The target was a PadR family transcriptional regulator from Halomicroarcula, possibly a single domain of it. The site, approached by an antibody Fv, combined helical surface with neighbouring loops that carried polar and charged side chains.

Target sequence: MTTWHECSGFQRDLLQAIAALTTRDEAPYGLGLKTYLEDHYDDPINHSRMYQNLDKLVEAGLITREPLNDRTNAYRLTEDGWSLLHRHVGDLTDIFHEGATNTRECNR

Starting Fv: VH: EVQLVESGGGLVQPGGSLRLSCAASGFTLGDYVIDWVRQAPGKGLEWVADVSKGFTPKIYNQRFKGRFTLSVDRSKNTLYLQMNSLRAEDTAVYYCARAHEYTGEIEYWGQGTLVTVSS VL: DIQMTQSPSSLSASVGDRVTITCKASQDVLGLLAWYQQKPGKAPKLLIYSTDELQTGVPSRFSGSGSGTDFTLTISSLQPEDFATYYCQQYYSSAVTFGQGTKVEIK

A model of the two together, with the target as the first chain:
Amino acid sequence: MTTWHECSGFQRDLLQAIAALTTRDEAPYGLGLKTYLEDHYDDPINHSRMYQNLDKLVEAGLITREPLNDRTNAYRLTEDGWSLLHRHVGDLTDIFHEGATNTRECNR
Amino acid sequence: EVQLVESGGGLVQPGGSLRLSCAASGFTLGDYVIDWVRQAPGKGLEWVADVSKGFTPKIYNQRFKGRFTLSVDRSKNTLYLQMNSLRAEDTAVYYCARAHEYTGEIEYWGQGTLVTVSS
Amino acid sequence: DIQMTQSPSSLSASVGDRVTITCKASQDVLGLLAWYQQKPGKAPKLLIYSTDELQTGVPSRFSGSGSGTDFTLTISSLQPEDFATYYCQQYYSSAVTFGQGTKVEIK
Repeated sequence: MTTWHECSGFQRDLLQAIAALTTRDEAPYGLGLKTYLEDHYDDPINHSRMYQNLDKLVEAGLITREPLNDRTNAYRLTEDGWSLLHRHVGDLTDIFHEGATNTRECNR
Repeated sequence: EVQLVESGGGLVQPGGSLRLSCAASGFTLGDYVIDWVRQAPGKGLEWVADVSKGFTPKIYNQRFKGRFTLSVDRSKNTLYLQMNSLRAEDTAVYYCARAHEYTGEIEYWGQGTLVTVSS
Repeated sequence: DIQMTQSPSSLSASVGDRVTITCKASQDVLGLLAWYQQKPGKAPKLLIYSTDELQTGVPSRFSGSGSGTDFTLTISSLQPEDFATYYCQQYYSSAVTFGQGTKVEIK
């Protein structure tokens, strides 16, 4: 059972934003994440909602805090956070290919 | 309730020393960045120093050239600002302030303590 | 240190006016910018953080905007209690710095 479906839509978007900024070699700090997501949303992102959900993702072990300076944090995906995203990509790839069911593999 | 109470201000002659206290209640000092900010009469706000989470590092405005130092008494939940070699331009209200845990802005301010450096 | 320059240094306005105060940083502060209000004899009060986030309990007539090095505080309809001095502050650098202040006076 994947933890992807246990995440809210907004939490999934946060995980993807952290991955995207990390891949671009940009610090995934709170305002940077908000700006990234607002390029994709019609509505402004509520600041308190974003930080509450970042806290939940830290508690779930999917991201960690990393100091940006002595006052603020950047966020990084953990091994579990990366695995969750990679698993979701695999699930989507299976849906897009006719092999979405695992018919050749026989359940072992 | 979050509170910061400054004390230890007063009249001091040039070249003298003074120790300011910032007593915190409603939170543990080591969980937050705590700032000292001063304001000379009729002037703007000037950052003096802060202590980082976990009490290290302590960061100082270079303008004061080592005349000011921070220390912490964990048992009293109190931050101290030791001011040495005081000058007339150090006359100001000194505020103790707490930054937000994650976002870093100064969120809570004490009421300040007045330091007057005068011959 | 990152220098913060406010404009204007003072202004006179009437109740109901739209007031705009600007703040320019000497380098990019990544939006880590706050605005404070201070009345005579009182400690500063946080209004805006992260460029445009309104602090809890602050009236919605206050708003912030900007990016990079250029930032703005706007009061959409000035009220009697808004006559005060306003400071911007960057907190991107570990050595935080304030603007010199903008005094908003009754006309």

Numbering runs sequentially along each chain. Antibody residues carry the label VH or VL, and all others belong to the target. The structures and changes in binding described here all came from computation, and none was checked by experiment.

In the starting model, target Arg71 formed salt bridges with VH Asp35 and VH Asp50 and lay against VH Val33 and VL Val96. Its neighbours Asn69 and Asp70 made hydrogen bonds to VL and VH respectively, while VL also reached Tyr29, Lys34 and His47. Each mutant was built on the best design so far, the incumbent, and compared with it.

## VL Leu30 to proline

The mutant with proline in place of VL Leu30 was predicted to bind about as well as the incumbent, and was not kept. This CDR-L1 leucine had rested against target Tyr29 and hydrogen-bonded to it through the backbone. Proline preserved the bond but lost the packing, while VH Val33 and VH Ser52 gained contact with Asp70. The leucine's packing seemed either minor or easily offset.

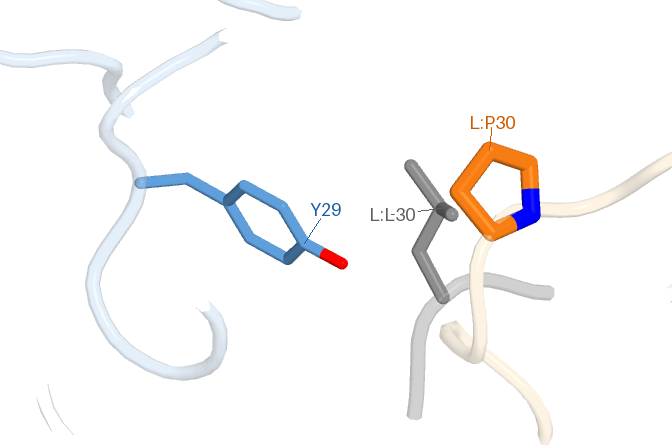
Proline in place of VL Leu30 beside target Tyr29, with the old side chain gray, the new one orange and the target blue. Here and below, any dashes link polar atoms that lie close in one sampled model; only those that persist from model to model count as bonds in the text.

## VH Gly104 to proline, VL Ser50 to lysine

Carrying proline in place of VH Gly104 and lysine in place of VL Ser50, the Fv was modelled as a far weaker binder. The CDR-H3 glycine had made a backbone hydrogen bond to target Arg71, and the CDR-L2 serine had grazed Leu31 and His47. The mutant could not be placed reliably on the target, so its contacts offered no explanation, and neither mutation could be singled out.

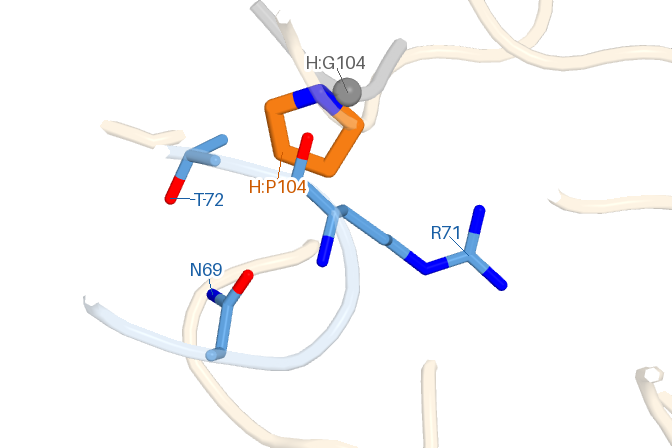
Proline in place of VH Gly104, laid onto the earlier design's pose, with target Asn69, Arg71 and Thr72.

## VH Asp35 and VL Thr51 to tryptophan

With tryptophan in place of both VH Asp35 and VL Thr51, binding was expected to be far weaker than the incumbent's. The CDR-H1 aspartate had paired with target Arg71, whereas the CDR-L2 threonine had only brushed Leu31. No trustworthy model of the new complex emerged. Lost charge pairing and crowding by either large ring were plausible causes.

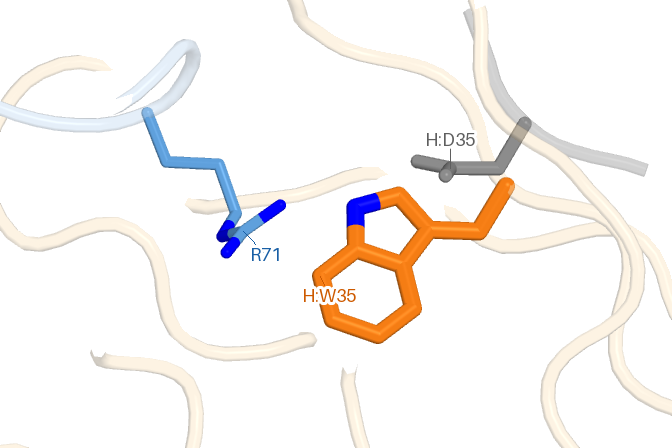
Tryptophan in place of VH Asp35, with target Arg71.

## VH Thr103 to serine, VL Glu53 to aspartate

The computed outcome of serine in place of VH Thr103 and aspartate in place of VL Glu53 was a gain in binding, and this mutant became the incumbent. In CDR-H3, threonine's packing against target Tyr51 gave way to glancing contacts with Tyr51, Arg71 and Thr72. In CDR-L2, the shorter acid kept the salt bridge to Lys34 but gave up its hydrogen bond and packing with His47. VH Tyr102 also stopped leaning on Arg65. These losses did not explain the gain, which could be credited only to the pair.

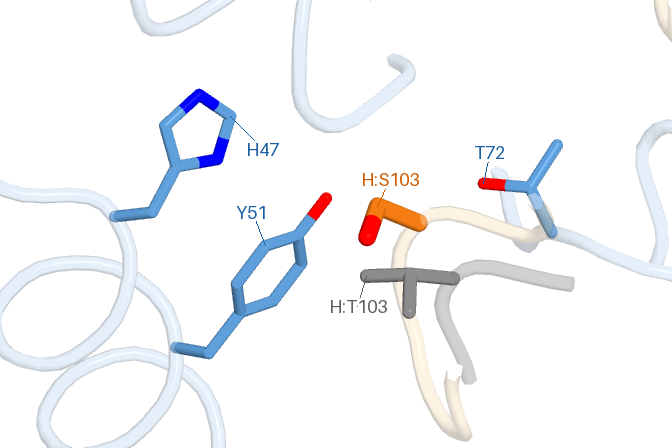
Serine in place of VH Thr103, with target His47, Tyr51 and Thr72.

## VH His100 to asparagine

Asparagine in place of VH His100 was predicted to stabilize binding, and was carried forward. The CDR-H3 histidine had skimmed target Arg71, and asparagine skimmed both Arg71 and His47. A smaller polar side chain may have suited the loop better, but such faint contacts left the cause uncertain.

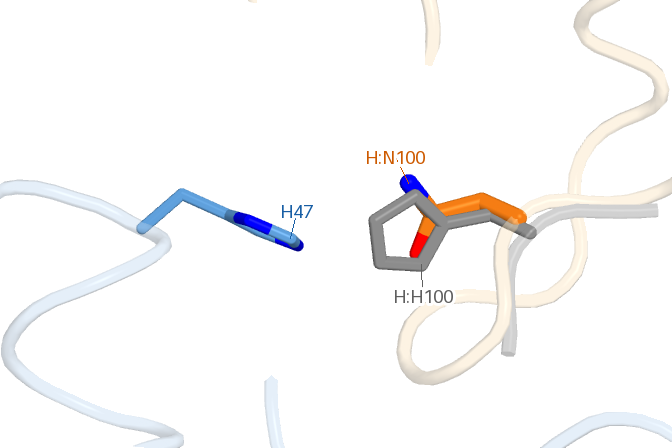
Asparagine in place of VH His100, with target His47.

## VH Glu105 to aspartate

Modelled against the target, aspartate in place of VH Glu105 gave no real change in affinity, and the incumbent stayed. Neither acid made a lasting target contact from this CDR-H3 position, so shortening the side chain while keeping its charge probably disturbed little.

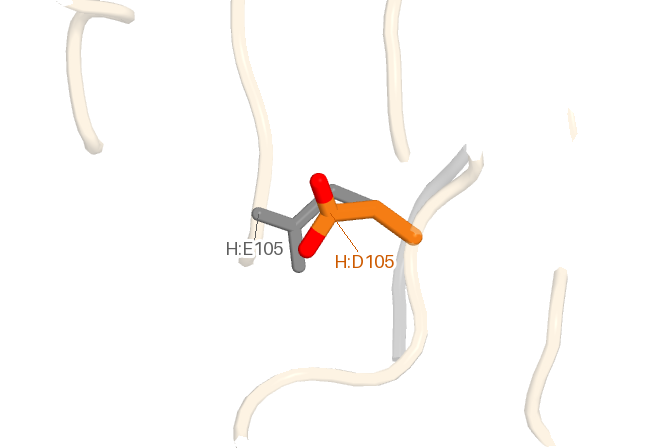
Aspartate in place of VH Glu105, with no target residue near enough to draw.

## VL Ala95 to proline

The mutant with proline in place of VL Ala95 was predicted to bind more tightly, and became the incumbent. Neither residue touched the target consistently, so contacts did not account for the result. Proline restricts the backbone and may have steadied CDR-L3, where the main chain of VL Tyr91 and VL Tyr92 hydrogen-bonded to target Asn69.

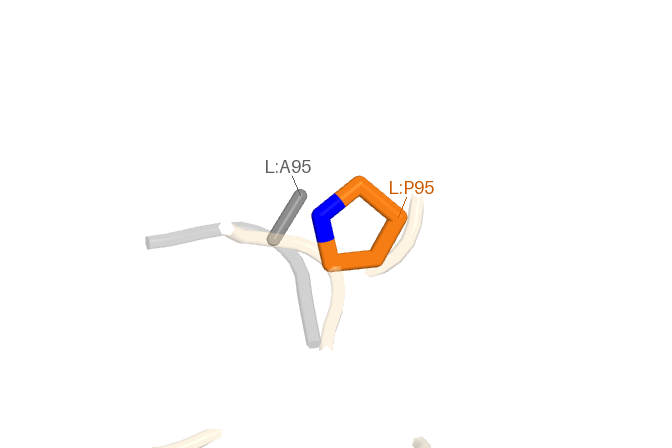
Proline in place of VL Ala95, with no target residue near enough to draw.

## VH Asp35 to glutamate

Carrying glutamate in place of VH Asp35, the Fv was computed to be a weaker binder than the incumbent. The salt bridge to target Arg71 survived, but VL Leu32 lost its packing against Tyr29. The extra methylene may have shifted how the Fv sat, suggesting that length mattered here as well as charge.

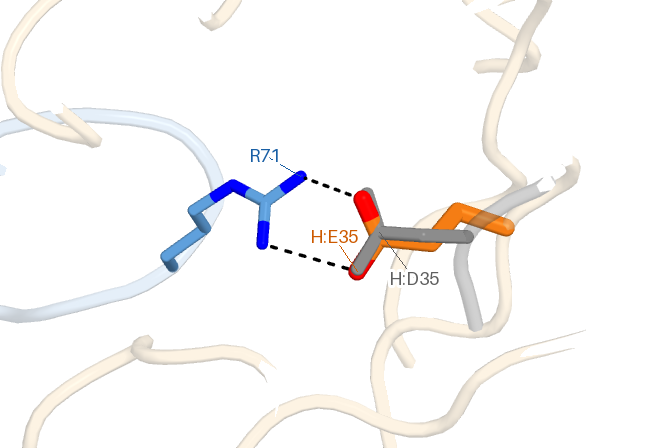
Glutamate in place of VH Asp35, with target Arg71.

## VH Ser103 to threonine

With threonine back in place of VH Ser103, binding was expected to be on par with the incumbent's, so serine stayed. The restored methyl group turned light contacts into packing against target Tyr51, and VL Tyr92 gained contact with Leu68. The extra packing brought no evident benefit.

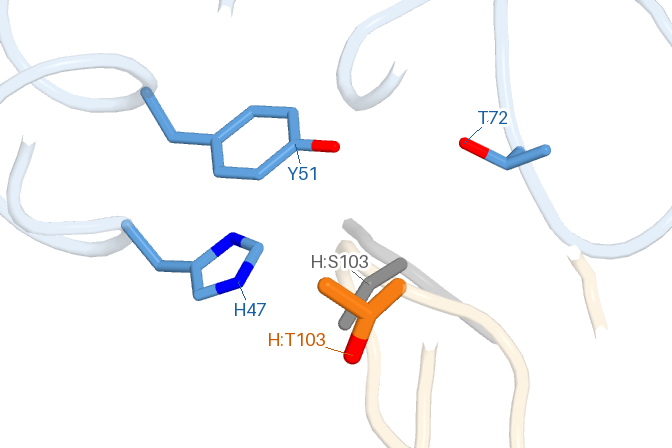
Threonine in place of VH Ser103, with target His47, Tyr51 and Thr72.

## VH Lys58 to arginine, VH Ser103 to threonine

The predicted outcome of arginine in place of VH Lys58 and threonine in place of VH Ser103 was essentially unchanged binding, and neither was kept. In CDR-H2, neither basic residue engaged the target steadily. Threonine again settled against Tyr51, while VH Tyr102 lost its packing with Asp55. As threonine alone had also been neutral, arginine apparently added little.

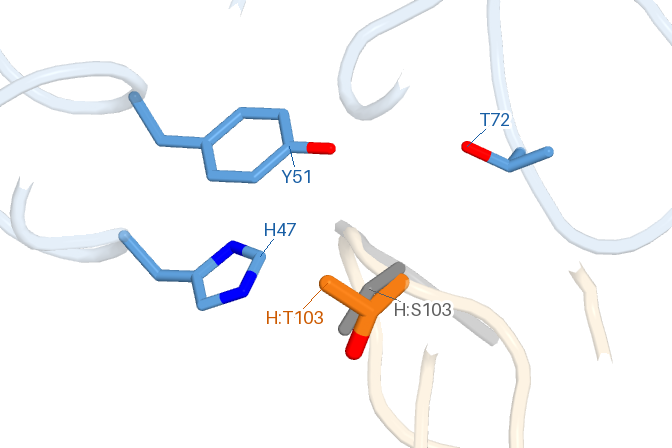
Threonine in place of VH Ser103 in the double mutant, with target His47, Tyr51 and Thr72.

## VL Gly31 to serine

Serine in place of VL Gly31 was computed to be strongly destabilizing for binding. The CDR-L1 glycine had just reached target Leu31. Serine brushed both Leu31 and Tyr29, and VH Tyr102 lost its packing with Asp55. These small changes hardly explained so large a loss, but the loop may have needed a backbone shape or a close approach that glycine allowed.

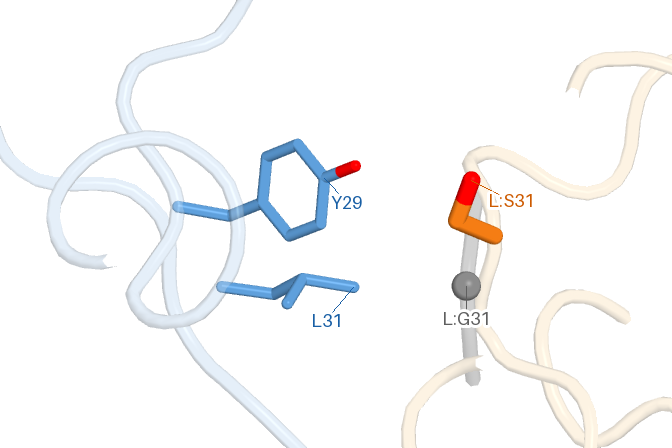
Serine in place of VL Gly31, with target Tyr29 and Leu31.

## VH Tyr102 to threonine

Modelled against the target, threonine in place of VH Tyr102 gave a loss in affinity. In the incumbent, this CDR-H3 tyrosine lay against target Tyr51 and Asp55, hydrogen-bonded to Asp55 and made a backbone bond to Thr72. Threonine kept the Tyr51 and Thr72 contacts and bonded to His47, but let go of Asp55. VL Tyr49 also lost its packing with His47, while VL Tyr92 met Leu68. The long aromatic side chain probably spanned this helical surface better.

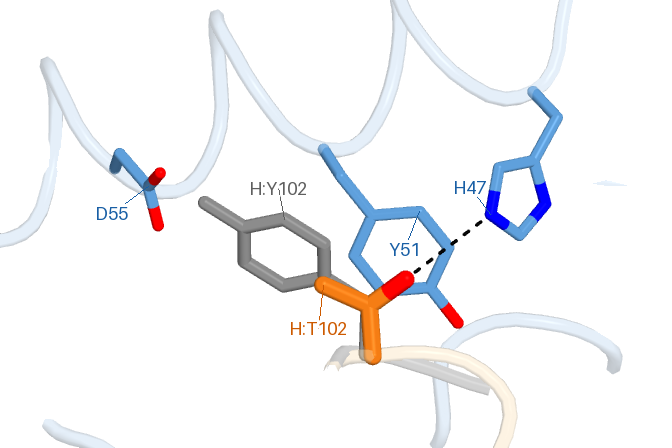
Threonine in place of VH Tyr102, with target His47, Tyr51 and Asp55.

## VL Asp53 to glutamate

The mutant with glutamate back in place of VL Asp53 was predicted to bind about as well as the incumbent, so aspartate stayed. Both acids paired with target Lys34, whose flexible side chain could presumably meet either length. Thus neither half of the earlier double mutation at VH 103 and VL 53 mattered much when reversed alone in this background.

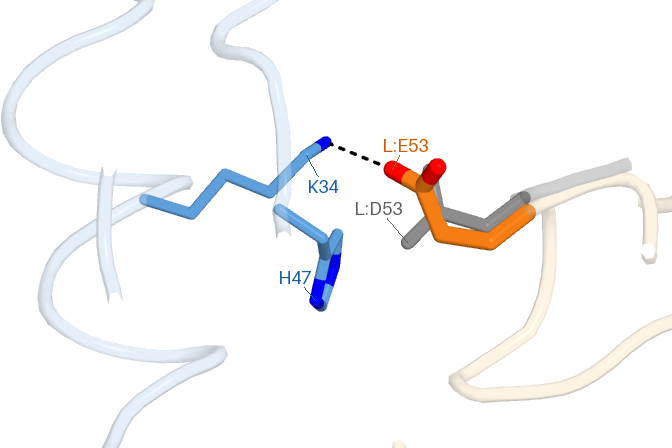
Glutamate in place of VL Asp53, with target Lys34 and His47.

## VH Gly104 to proline

Carrying proline in place of VH Gly104, this time alone, the Fv was modelled as a far weaker binder. The backbone hydrogen bond to target Arg71 gave way to simple packing. VH Val33 lost contact with Arg71, VH Asp50 and VH Ser52 parted from Asp70, and VH Tyr102 picked up Ser48 and Gln52. Proline's rigid ring probably reshaped CDR-H3, and could have been enough to explain the earlier result with lysine at VL 50.

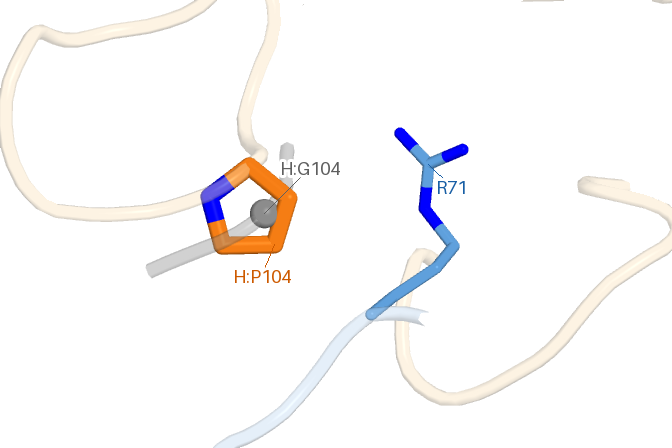
Proline in place of VH Gly104, with target Arg71.

## VL Leu30 to tryptophan

With tryptophan in place of VL Leu30, binding was expected to be weaker than the incumbent's. Tryptophan kept both the packing and the backbone bond with target Tyr29, and also reached Ala27 and Leu68, so lost contacts were not the explanation. Since the smaller proline had been tolerated, the bulky ring may have fitted only with strain.

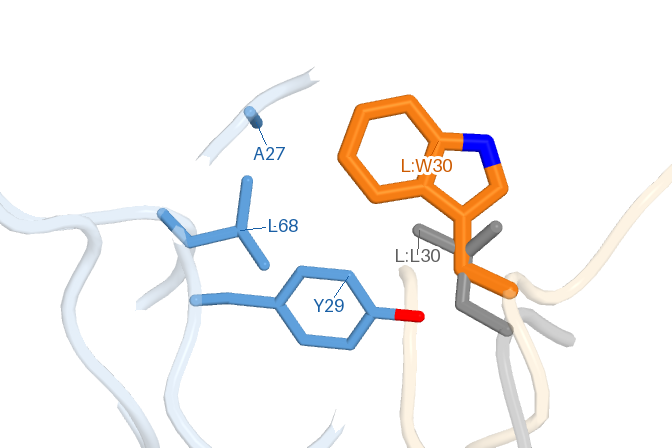
Tryptophan in place of VL Leu30, with target Ala27, Tyr29 and Leu68.

## VH Asp50 to proline

The computed outcome of proline in place of VH Asp50 was a loss of binding. This CDR-H2 aspartate had paired with target Arg71 while sitting near the like-charged Asp70. Proline held neither, and Asp70 exchanged its contacts with VH Ser52 and VH Ile59 for a hydrogen bond to VL Ser94. Any relief from repulsion was apparently outweighed by the missing salt bridge or by backbone distortion.

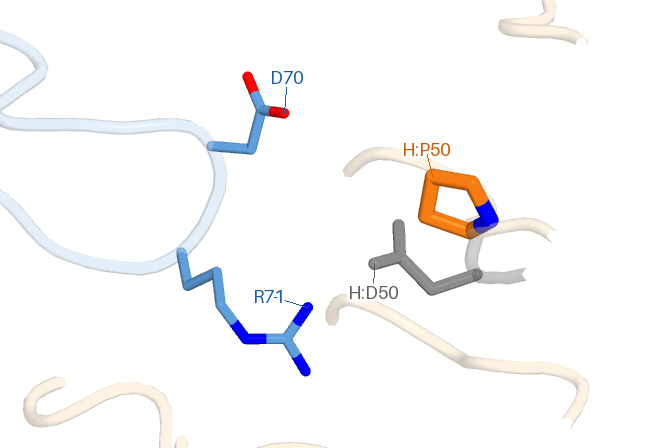
Proline in place of VH Asp50, with target Asp70 and Arg71.

## VH Ser52 to asparagine

Asparagine in place of VH Ser52 was predicted to destabilize binding. The CDR-H2 serine had hydrogen-bonded to target Asp70, and asparagine bonded to that residue's backbone instead. Asp70 gained a bond to VL Ser94 and moved away from VH Asp50, while VH Tyr102 lost its backbone bond to Thr72. The longer side chain may have nudged the target loop out of position.

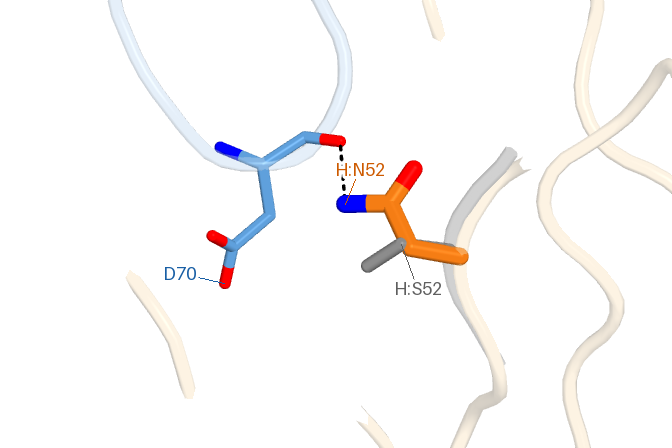
Asparagine in place of VH Ser52, with target Asp70.

## The resulting design

The best design carried asparagine in place of VH His100, serine in place of VH Thr103, aspartate in place of VL Glu53 and proline in place of VL Ala95. It was predicted to bind far better than the starting Fv, with moderate confidence in the modelled interface.

Final Fv: VH: EVQLVESGGGLVQPGGSLRLSCAASGFTLGDYVIDWVRQAPGKGLEWVADVSKGFTPKIYNQRFKGRFTLSVDRSKNTLYLQMNSLRAEDTAVYYCARANEYSGEIEYWGQGTLVTVSS VL: DIQMTQSPSSLSASVGDRVTITCKASQDVLGLLAWYQQKPGKAPKLLIYSTDDLQTGVPSRFSGSGSGTDFTLTISSLQPEDFATYYCQQYYSSPVTFGQGTKVEIK

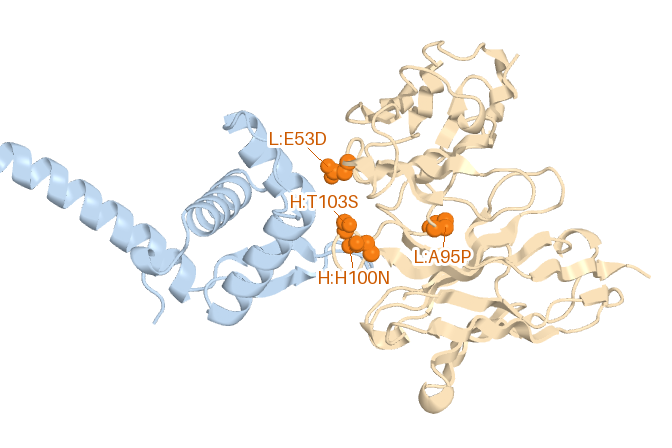
The whole final complex, with the target pale blue, the Fv pale orange and the side chains that differ from the start as orange spheres.

The predictions favored a binder built around target Asp70 and Arg71, with aspartates at VH 35 and VH 50 for the arginine, a small hydroxyl side chain at VH 52, and glycine at VH 104. Around that core they favored tyrosine at VH 102 against Tyr51 and Asp55, glycine at VL 31, and either acid at VL 53 facing Lys34. The predicted gains came from modest changes outside the core, including asparagine at VH 100 and proline at VL 95, while VH 103 accepted serine or threonine. The changes to avoid, on these predictions, were replacing either glycine, lengthening the side chains at VH 35 or VH 52, putting proline at VH 50, shrinking VH Tyr102 and adding a bulky ring at VL 30.